The target is nitrogen regulatory protein P-II, a bacterial signalling protein that helps control nitrogen metabolism. The site is a mostly helical surface with adjoining loop residues, and the binder is a nanobody.

Target sequence: MDGLKLYTVKKVEIVVGGEHLKFVKTLLDDVRVSGYTIIPNVSGKGHSGFHEGHLMFNDVNTLVMVITVVPDTWVETILAGLAPLFERYSGVVFVSDVQVSRREYFGEDAKRTP

Starting nanobody: QVQLQESGGGLVQPGGSLRLSCAASGFTFVAFPMSWVRQAPGEGREWVSYINVGGSTTYYADSVKGRFTIARDNVKNTLYLLMDSLKSDDTAVYYCARLYRPAGEEPPDEDFAVWGQGTQVTVSS

In silico complex, binder last:
């Protein structure tokens, strides 16, 4: 596909109890992320290790996943904002590289104005 | 609702000290870097200082380096500016500001998200 450029940004996937969804939404709104997707009613079983991706250790059906795509430099603010929540409650964040064709939709237009 | 409220300004003699406070509410304070900005009468706003989310990285304008200290208390949701060795040139309204994201030193204008109402600092004999 000639003409499309791809830009590397970060995908941030946040899995928390459903009762914490408002906290996460407020944080992302305050960061001014370009958008986020909410996947309700996520289920899973975890008992050990962050790698297993399970958060509920037999009490499932209350988890939600919130997905946002942001420039690399914005991840620090999101992680710092989630830290108070994770001091008291189970949760996990996945951060991965993704490529997008419209960089301006994800918080950064690339260049400083000269 | 998001609010920043500065306090601690006042009248002080040259060489004196003041501590400004900025109480934050309505947002997750620990998530955001913060700055102090001042505006002297008849002048534009001048960036004074920056602190990152964790408090470990600080930056200062050259005009205040060595005299001012920015600090934050993420438990009390409060930003501070400790001002020592005050000069008449430090006379200004001082504003607390929340940034959207980390900066490498002085934040670009578009990164200032929320402003307080300001507190007056007057340095005169």
């Amino acid at each position: 596909m000639d003409g499309l450029k791809l830009y590397t940004v970060k995908k941030v996937e946040i899995v928390v109890g459903g009762e914490h969804l408002k906290f996460v939404k407020t944080l992302l709104d305050d960061v001014r992320v370009s958008g986020y997707t909410i996947i309700p009613n996520v289920s899973g079983k975890g008992h050990s290790g962050f790698h297993e991706g399970h958060l509920m250790f037999n009490d499932v059906n209350t988890l939600v996943m919130v997905i946002t795509v942001v420039p690399d430099t914005w991840v620090e603010t999101i992680l710092a904002g989630l830290a108070p929540l994770f001091e008291r409650y189970s949760g996990v964040v996945f951060v991965s590289d993704v490529q997008v064709s419209r960089r301006e939709y994800f918080g950064e237009d690339a260049k400083r104005t000269p | 609702q998001v609010q920043l409220q500065e306090s601690g300004g006042g009248l002080v003699q040259p060489g004196g000290s003041l501590r400004l406070s900025c109480a934050a509410s309505g947002f997750t304070f620990v998530a955001f870097p913060m700055s102090w900005v001042r505006q002297a009468p008849g002048e534009g706003r001048e960036w004074v200082s920056y602190i990152n989310v964790g408090g470990s990285t600080t930056y200062y304008a050259d005009s205040v380096k060595g005299r001012f200290t920015i600090a934050r208390d993420n438990v009390k949701n409060t930003l501070y500016l400790l001002m020592d060795s005050l000069k008449s040139d430090d006379t200004a309204v001082y504003y607390c500001a929340r940034l959207y994201r980390p900066a490498g030193e002085e934040p670009p204008d578009e990164d200032f998200a929320v402003w307080g109402q300001g507190t007056q600092v007057t340095v005169s004999s």

All structures and effects on binding here come from computed models of the complex, not from measurement. Numbering is sequential along each chain rather than by an antibody scheme. Every mutation is in the binder, and each mutant is built from and compared with the reference, meaning the best design so far, initially the starting nanobody.

## Mutant 1: Ala31Gln

In this model, Ala31Gln appears to leave the nanobody far worse at binding the target. In the reference, this CDR1 alanine lightly brushes target Leu27, Thr77, Ala80 and Gly81. With glutamine, the binder cannot be placed reliably. The likely reason is that a longer, polar side chain has little room against this close, largely nonpolar surface.

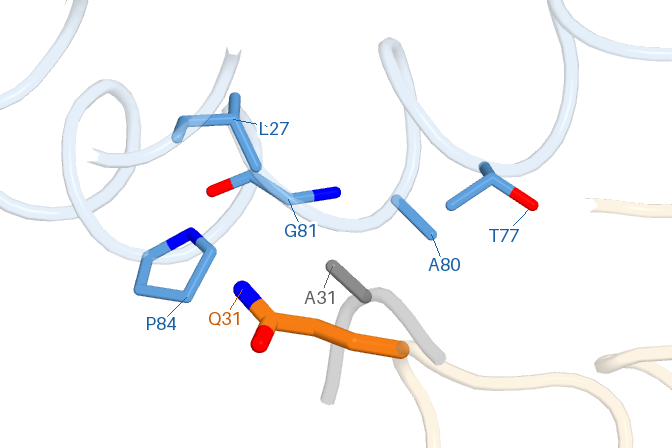
Ala31Gln, with the old side chain in gray, the new one in orange, and target Leu27, Thr77, Ala80, Gly81 and Pro84 in blue. Only one of the repeated predictions is pictured each time, with dashes for its possible hydrogen bonds; the description keeps to bonds found in a majority of the models.

## Mutant 2: Ala31His

The Ala31His mutant, modelled in complex with the target, is seemingly a much weaker binder. Alanine's light contacts with the target helices again give way to an uncertain pose. A rigid ring fares as badly as a flexible amide, which suggests that size is the shared problem. The binder keeps Ala31.

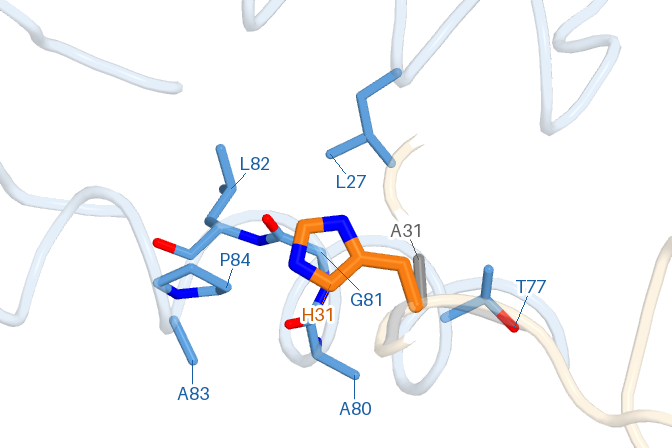
Ala31His laid onto the reference pose, with target Leu27, Thr77 and Ala80 through Pro84.

## Mutant 3: Arg101Phe

Arg101Phe is likely a large setback for predicted binding. The CDR3 arginine lies against target Trp74, whereas the phenylalanine mutant yields no dependable complex. An aromatic ring might seem a natural partner for tryptophan, but arginine can also stack on it, while offering charge, reach and hydrogen-bond donors that may matter here.

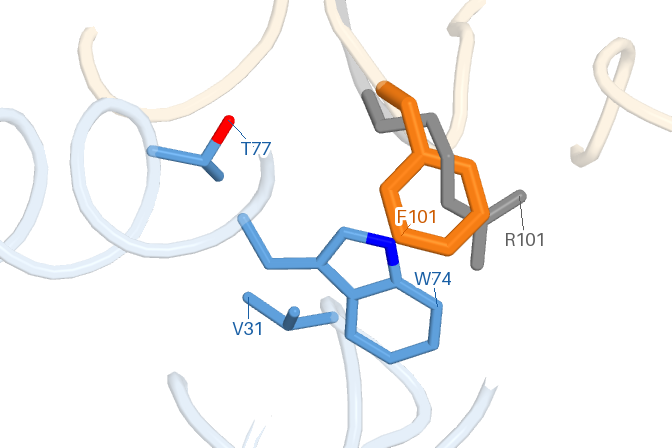
Arg101Phe laid onto the reference pose, with target Val31, Trp74 and Thr77.

## Mutant 4: Arg98Pro

Against the target, Arg98Pro is predicted to perform worse than the reference. Binder Arg98, at the base of CDR3, hydrogen-bonds to the backbone of target Asp30. Proline cannot donate that bond and may also distort the start of the loop, though the mutant's placement is too uncertain to separate these effects.

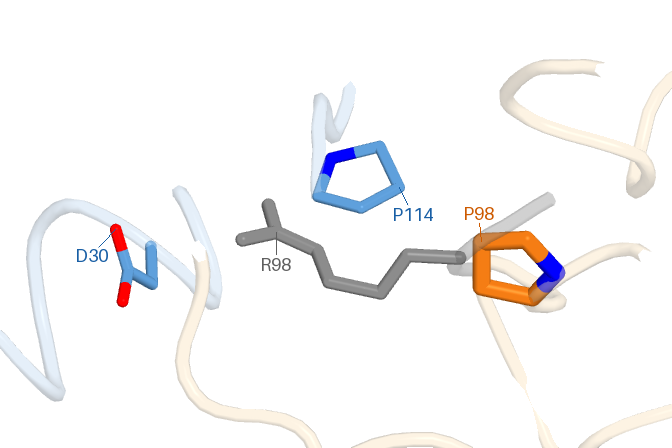
Arg98Pro, shown with target Asp30 and Pro114.

## Mutant 5: Tyr100Asn

For Tyr100Asn, the computed binding outlook is strongly negative. The CDR3 tyrosine both rests against target Arg32 and hydrogen-bonds to it, and with asparagine no convincing pose emerges. Asparagine can form hydrogen bonds, but it probably lacks the reach and broad aromatic face that suit an arginine partner.

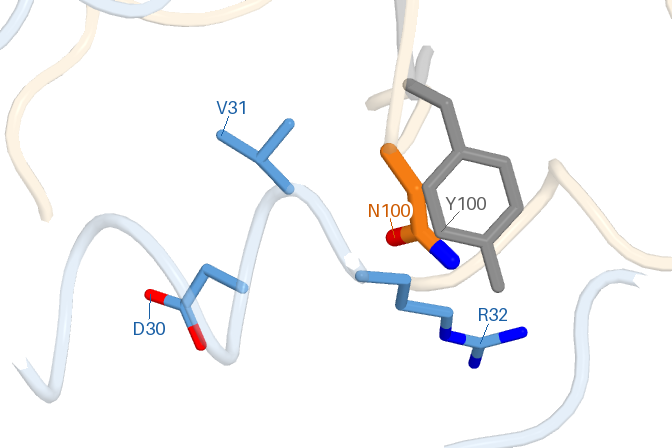
Tyr100Asn, shown with target Asp30, Val31 and Arg32.

## Mutant 6: Val53Phe

As modelled, Val53Phe appears to make the nanobody worse at binding. The CDR2 valine sits against target Glu76 and Ala80, while phenylalanine leaves the binding geometry unresolved. Extra hydrophobic surface helps only where it fits, and the ring may be too bulky beside this helix.

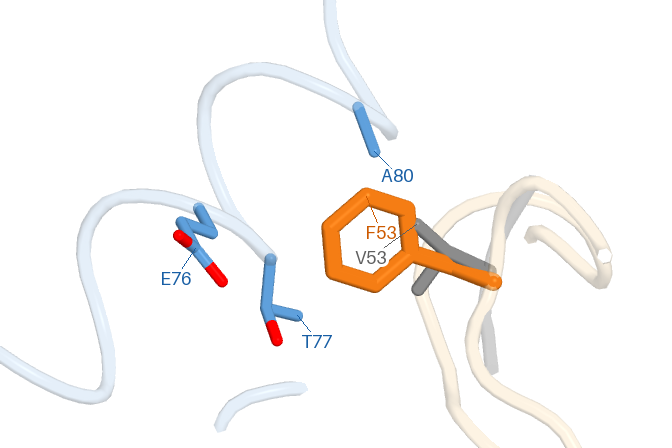
Val53Phe, shown with target Glu76, Thr77 and Ala80.

## Mutant 7: Gly26Glu+Tyr100Thr

Modelled with the target, Gly26Glu+Tyr100Thr is seemingly a weaker binder. Gly26 in CDR1 has no consistent target contact, whereas binder Tyr100 engages target Arg32, and the double mutant has no trustworthy pose. Losing the tyrosine is a plausible cause, given Tyr100Asn, but the glutamate's effect cannot be separated from it.

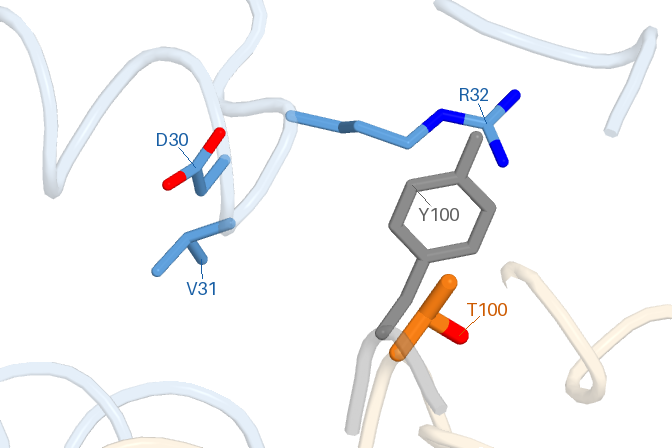
The Tyr100Thr mutation, shown with target Asp30, Val31 and Arg32.

## Mutant 8: Arg98Lys+Arg101Ser

Arg98Lys+Arg101Ser is predicted to be a setback. These CDR3 arginines supply the bond to the target's Asp30 backbone and the contact with its Trp74, and without them the binder's position is uncertain. Lysine keeps the charge but loses the flat guanidinium group, while serine gives up both charge and length. Either change could be responsible.

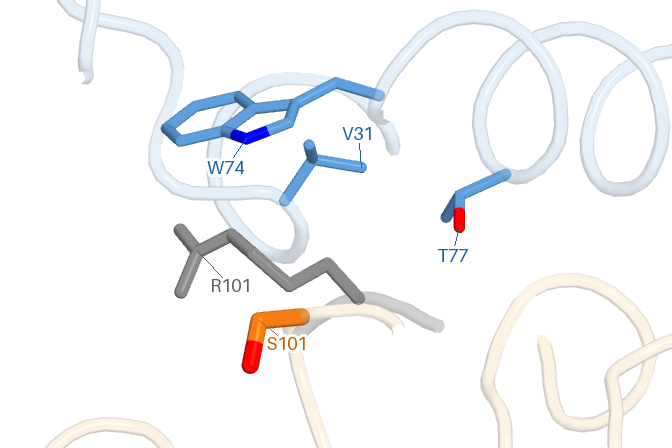
The Arg101Ser mutation laid onto the reference pose, with target Val31, Trp74 and Thr77.

## Mutant 9: Thr28Ile

Against the target, Thr28Ile is computed to perform better than the reference. The CDR1 threonine contacts only target Gly81. Isoleucine keeps that contact and also reaches target Phe23 and Leu27. It retains threonine's branched shape while replacing the hydroxyl with a longer nonpolar arm, which probably suits this hydrophobic patch. This mutant becomes the reference.

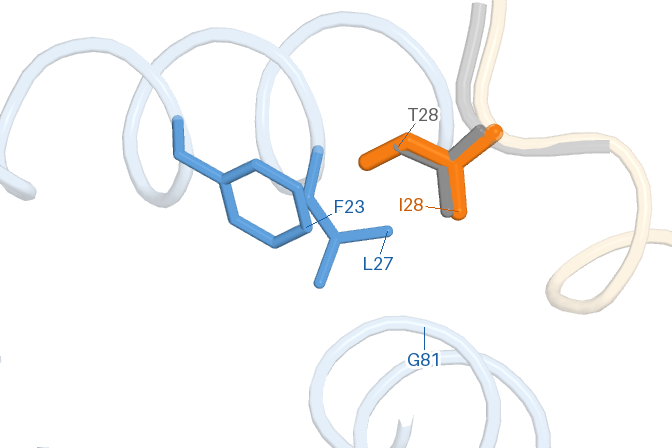
Thr28Ile, shown with target Phe23, Leu27 and Gly81.

## Mutant 10: Arg98Glu+Arg101Asn

The predicted binding outlook for Arg98Glu+Arg101Asn is strongly negative. In the current reference, binder Arg98 still bonds to the target's Asp30 backbone, and binder Arg101 bonds to the target's Val31 backbone as well as lying against its Trp74. The mutant has no reliable pose. Glutamate may be repelled by target Asp30, and asparagine may fall short of the arginine's partners, but neither effect is isolated.

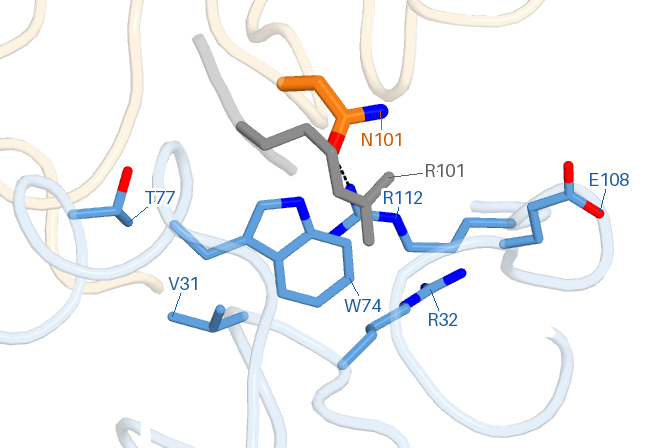
The Arg101Asn mutation, shown with target Val31, Arg32, Trp74, Thr77, Glu108 and Arg112.

## Mutant 11: Phe27Leu

In this model, Phe27Leu appears to leave the nanobody far worse at binding. The CDR1 phenylalanine only grazes target Asp30, yet with leucine the complex is poorly defined. So slight a contact does not explain the loss. An aromatic residue here often supports the fold of CDR1, so the ring may be positioning its neighbours.

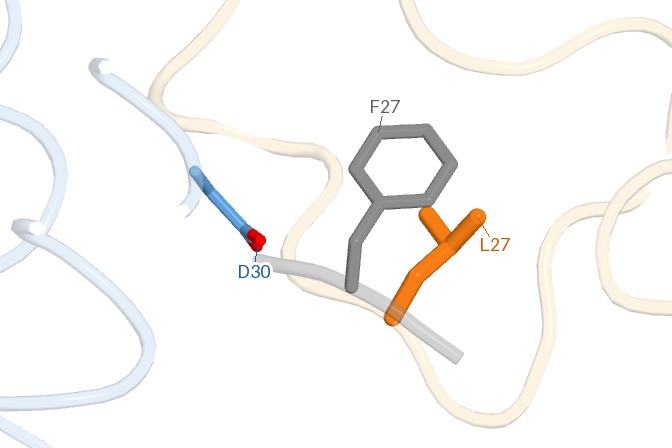
Binder Phe27Leu, shown with target Asp30.

## Mutant 12: Ile28Tyr

The Ile28Tyr mutant, modelled in the complex, is seemingly a much weaker binder. Isoleucine fits against target Phe23, Leu27 and Gly81, while tyrosine gives no credible arrangement. Its long ring and polar tip are probably a poor match for a patch that accommodates a compact aliphatic group.

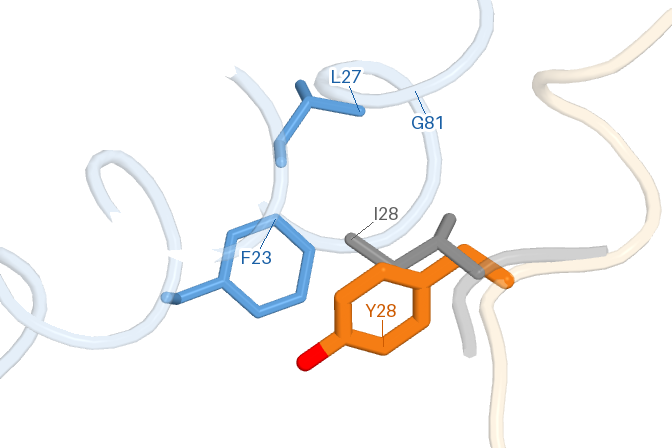
Ile28Tyr, shown with target Phe23, Leu27 and Gly81.

## Mutant 13: Ile28Met

Ile28Met is likely a major setback for computed binding. Methionine still reaches target Phe23 and Gly81 but loses target Leu27, and a new contact between binder Pro102 and target Thr73 does not compensate. Hydrophobicity alone seems insufficient: isoleucine's stiffer, branched shape may fill the patch better than a flexible chain. Ile28 stays.

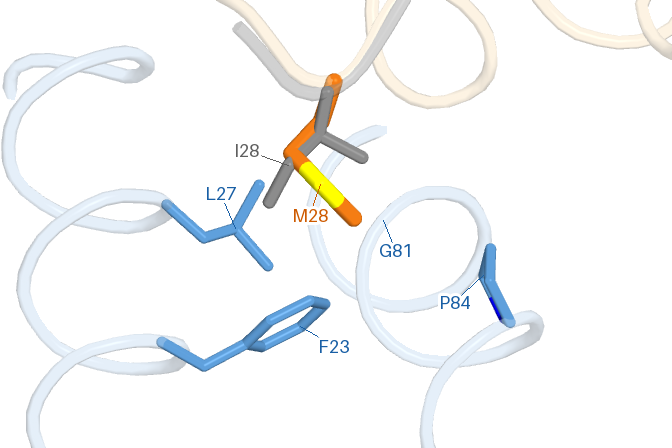
Ile28Met, shown with target Phe23, Leu27, Gly81 and Pro84.

## Mutant 14: Glu105Pro

Glu105Pro is predicted to perform better against the target than the reference. Neither side chain at this CDR3 position makes a lasting target contact, so direct contacts do not explain the gain. Proline may steady a useful loop shape, or removing the negative charge may help. The mutation joins Thr28Ile in the reference.

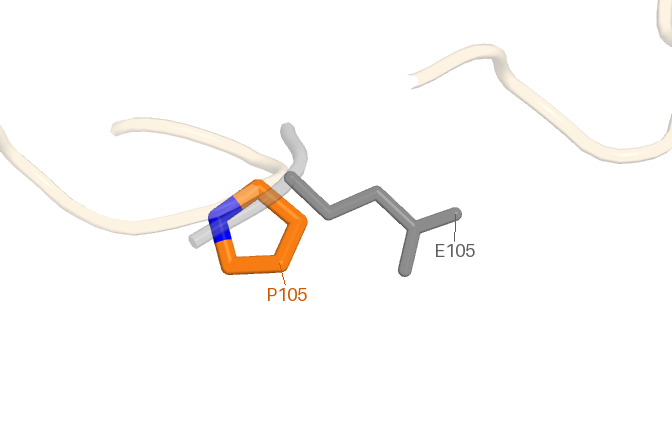
Glu105Pro, with no target residue near enough to be drawn.

## Mutant 15: Asp111Ile

For Asp111Ile, the modelled binding outlook is negative. This CDR3 position has no stable target contact as either aspartate or isoleucine, so the cause is unclear. The aspartate could support the loop's conformation or contribute a longer-range electrostatic attraction. It is retained.

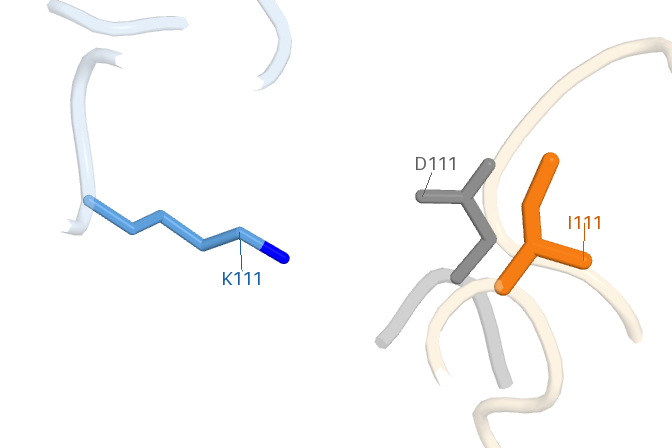
Binder Asp111Ile, shown with target Lys111.

## Mutant 16: Gly54Asn+Pro108Ala

In this model, Gly54Asn+Pro108Ala appears to leave the nanobody better at binding. Neither position 54 in CDR2 nor position 108 in CDR3 touches the target consistently, before or after. Replacing glycine or proline changes backbone freedom, so an effect on loop shape is plausible, but neither mutation can be credited alone. Both are carried into the reference.

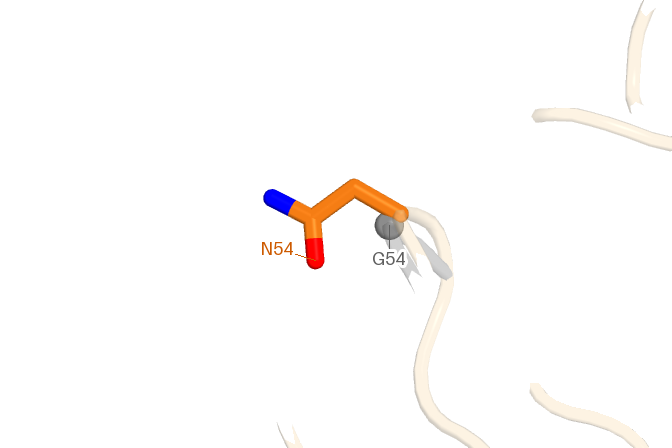
The Gly54Asn mutation, with no target residue near enough to be drawn.

## Mutant 17: Arg98Lys

The Arg98Lys mutant, modelled with the target, is seemingly a weaker binder. Arginine's hydrogen bond to the target's Asp30 backbone gives way to a glancing contact from lysine. Meanwhile, target Thr77 gains a contact with binder Phe32 and loses its contact with binder Pro102. Since the charge is unchanged, arginine's reach and hydrogen-bonding geometry probably matter. Arg98 stays.

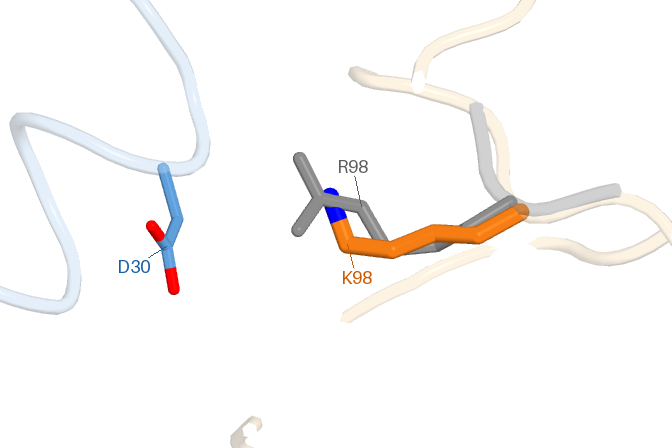
Arg98Lys, shown with target Asp30.

## The best design and what the predictions favor

The best design is Thr28Ile+Gly54Asn+Glu105Pro+Pro108Ala. It is predicted to bind far better than the starting nanobody, and its interface is modelled with confidence.

Final sequence: QVQLQESGGGLVQPGGSLRLSCAASGFIFVAFPMSWVRQAPGEGREWVSYINVNGSTTYYADSVKGRFTIARDNVKNTLYLLMDSLKSDDTAVYYCARLYRPAGPEPADEDFAVWGQGTQVTVSS

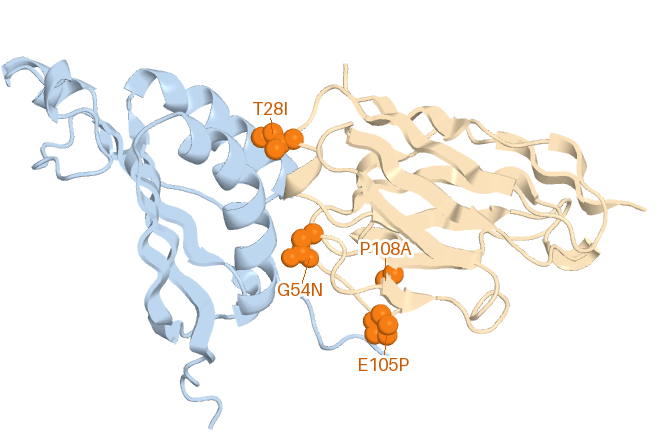
The whole final complex, with the target in pale blue, the binder in pale orange and side chains that differ from the start as orange spheres.

Against the target's helices, the predictions favor compact, closely fitting nonpolar side chains. Binder Ile28 covers target Phe23, Leu27 and Gly81, and does better than threonine, methionine or tyrosine. Binder Ala31, whose backbone hydrogen-bonds to target Thr77 in the final model, seems to need to stay small, and binder Val53, against target Ala80, is preferred to phenylalanine. Binder Val30 meets target Pro84, and binder Phe32 meets target Asp30 and Val31, although neither position is varied here.

From CDR3, the predictions favor long or flat side chains that can donate hydrogen bonds. Binder Arg98 serves the target's Asp30 backbone, binder Tyr100 its Arg32, and binder Arg101 its Val31 backbone and Trp74. Next to them, binder Pro102, also unvaried, rests against target Thr73, Glu76 and Thr77.

Away from the main contacts, the models prefer a binder that keeps Phe27 and Asp111 and carries Pro105 and the Asn54 and Ala108 pair, possibly because of loop shape. They argue against adding bulk at binder positions 31 and 53, replacing Tyr100 with a short polar residue, or giving up either CDR3 arginine. Even conservative swaps deserve caution, since Phe27Leu, Ile28Met and Arg98Lys all weaken predicted binding.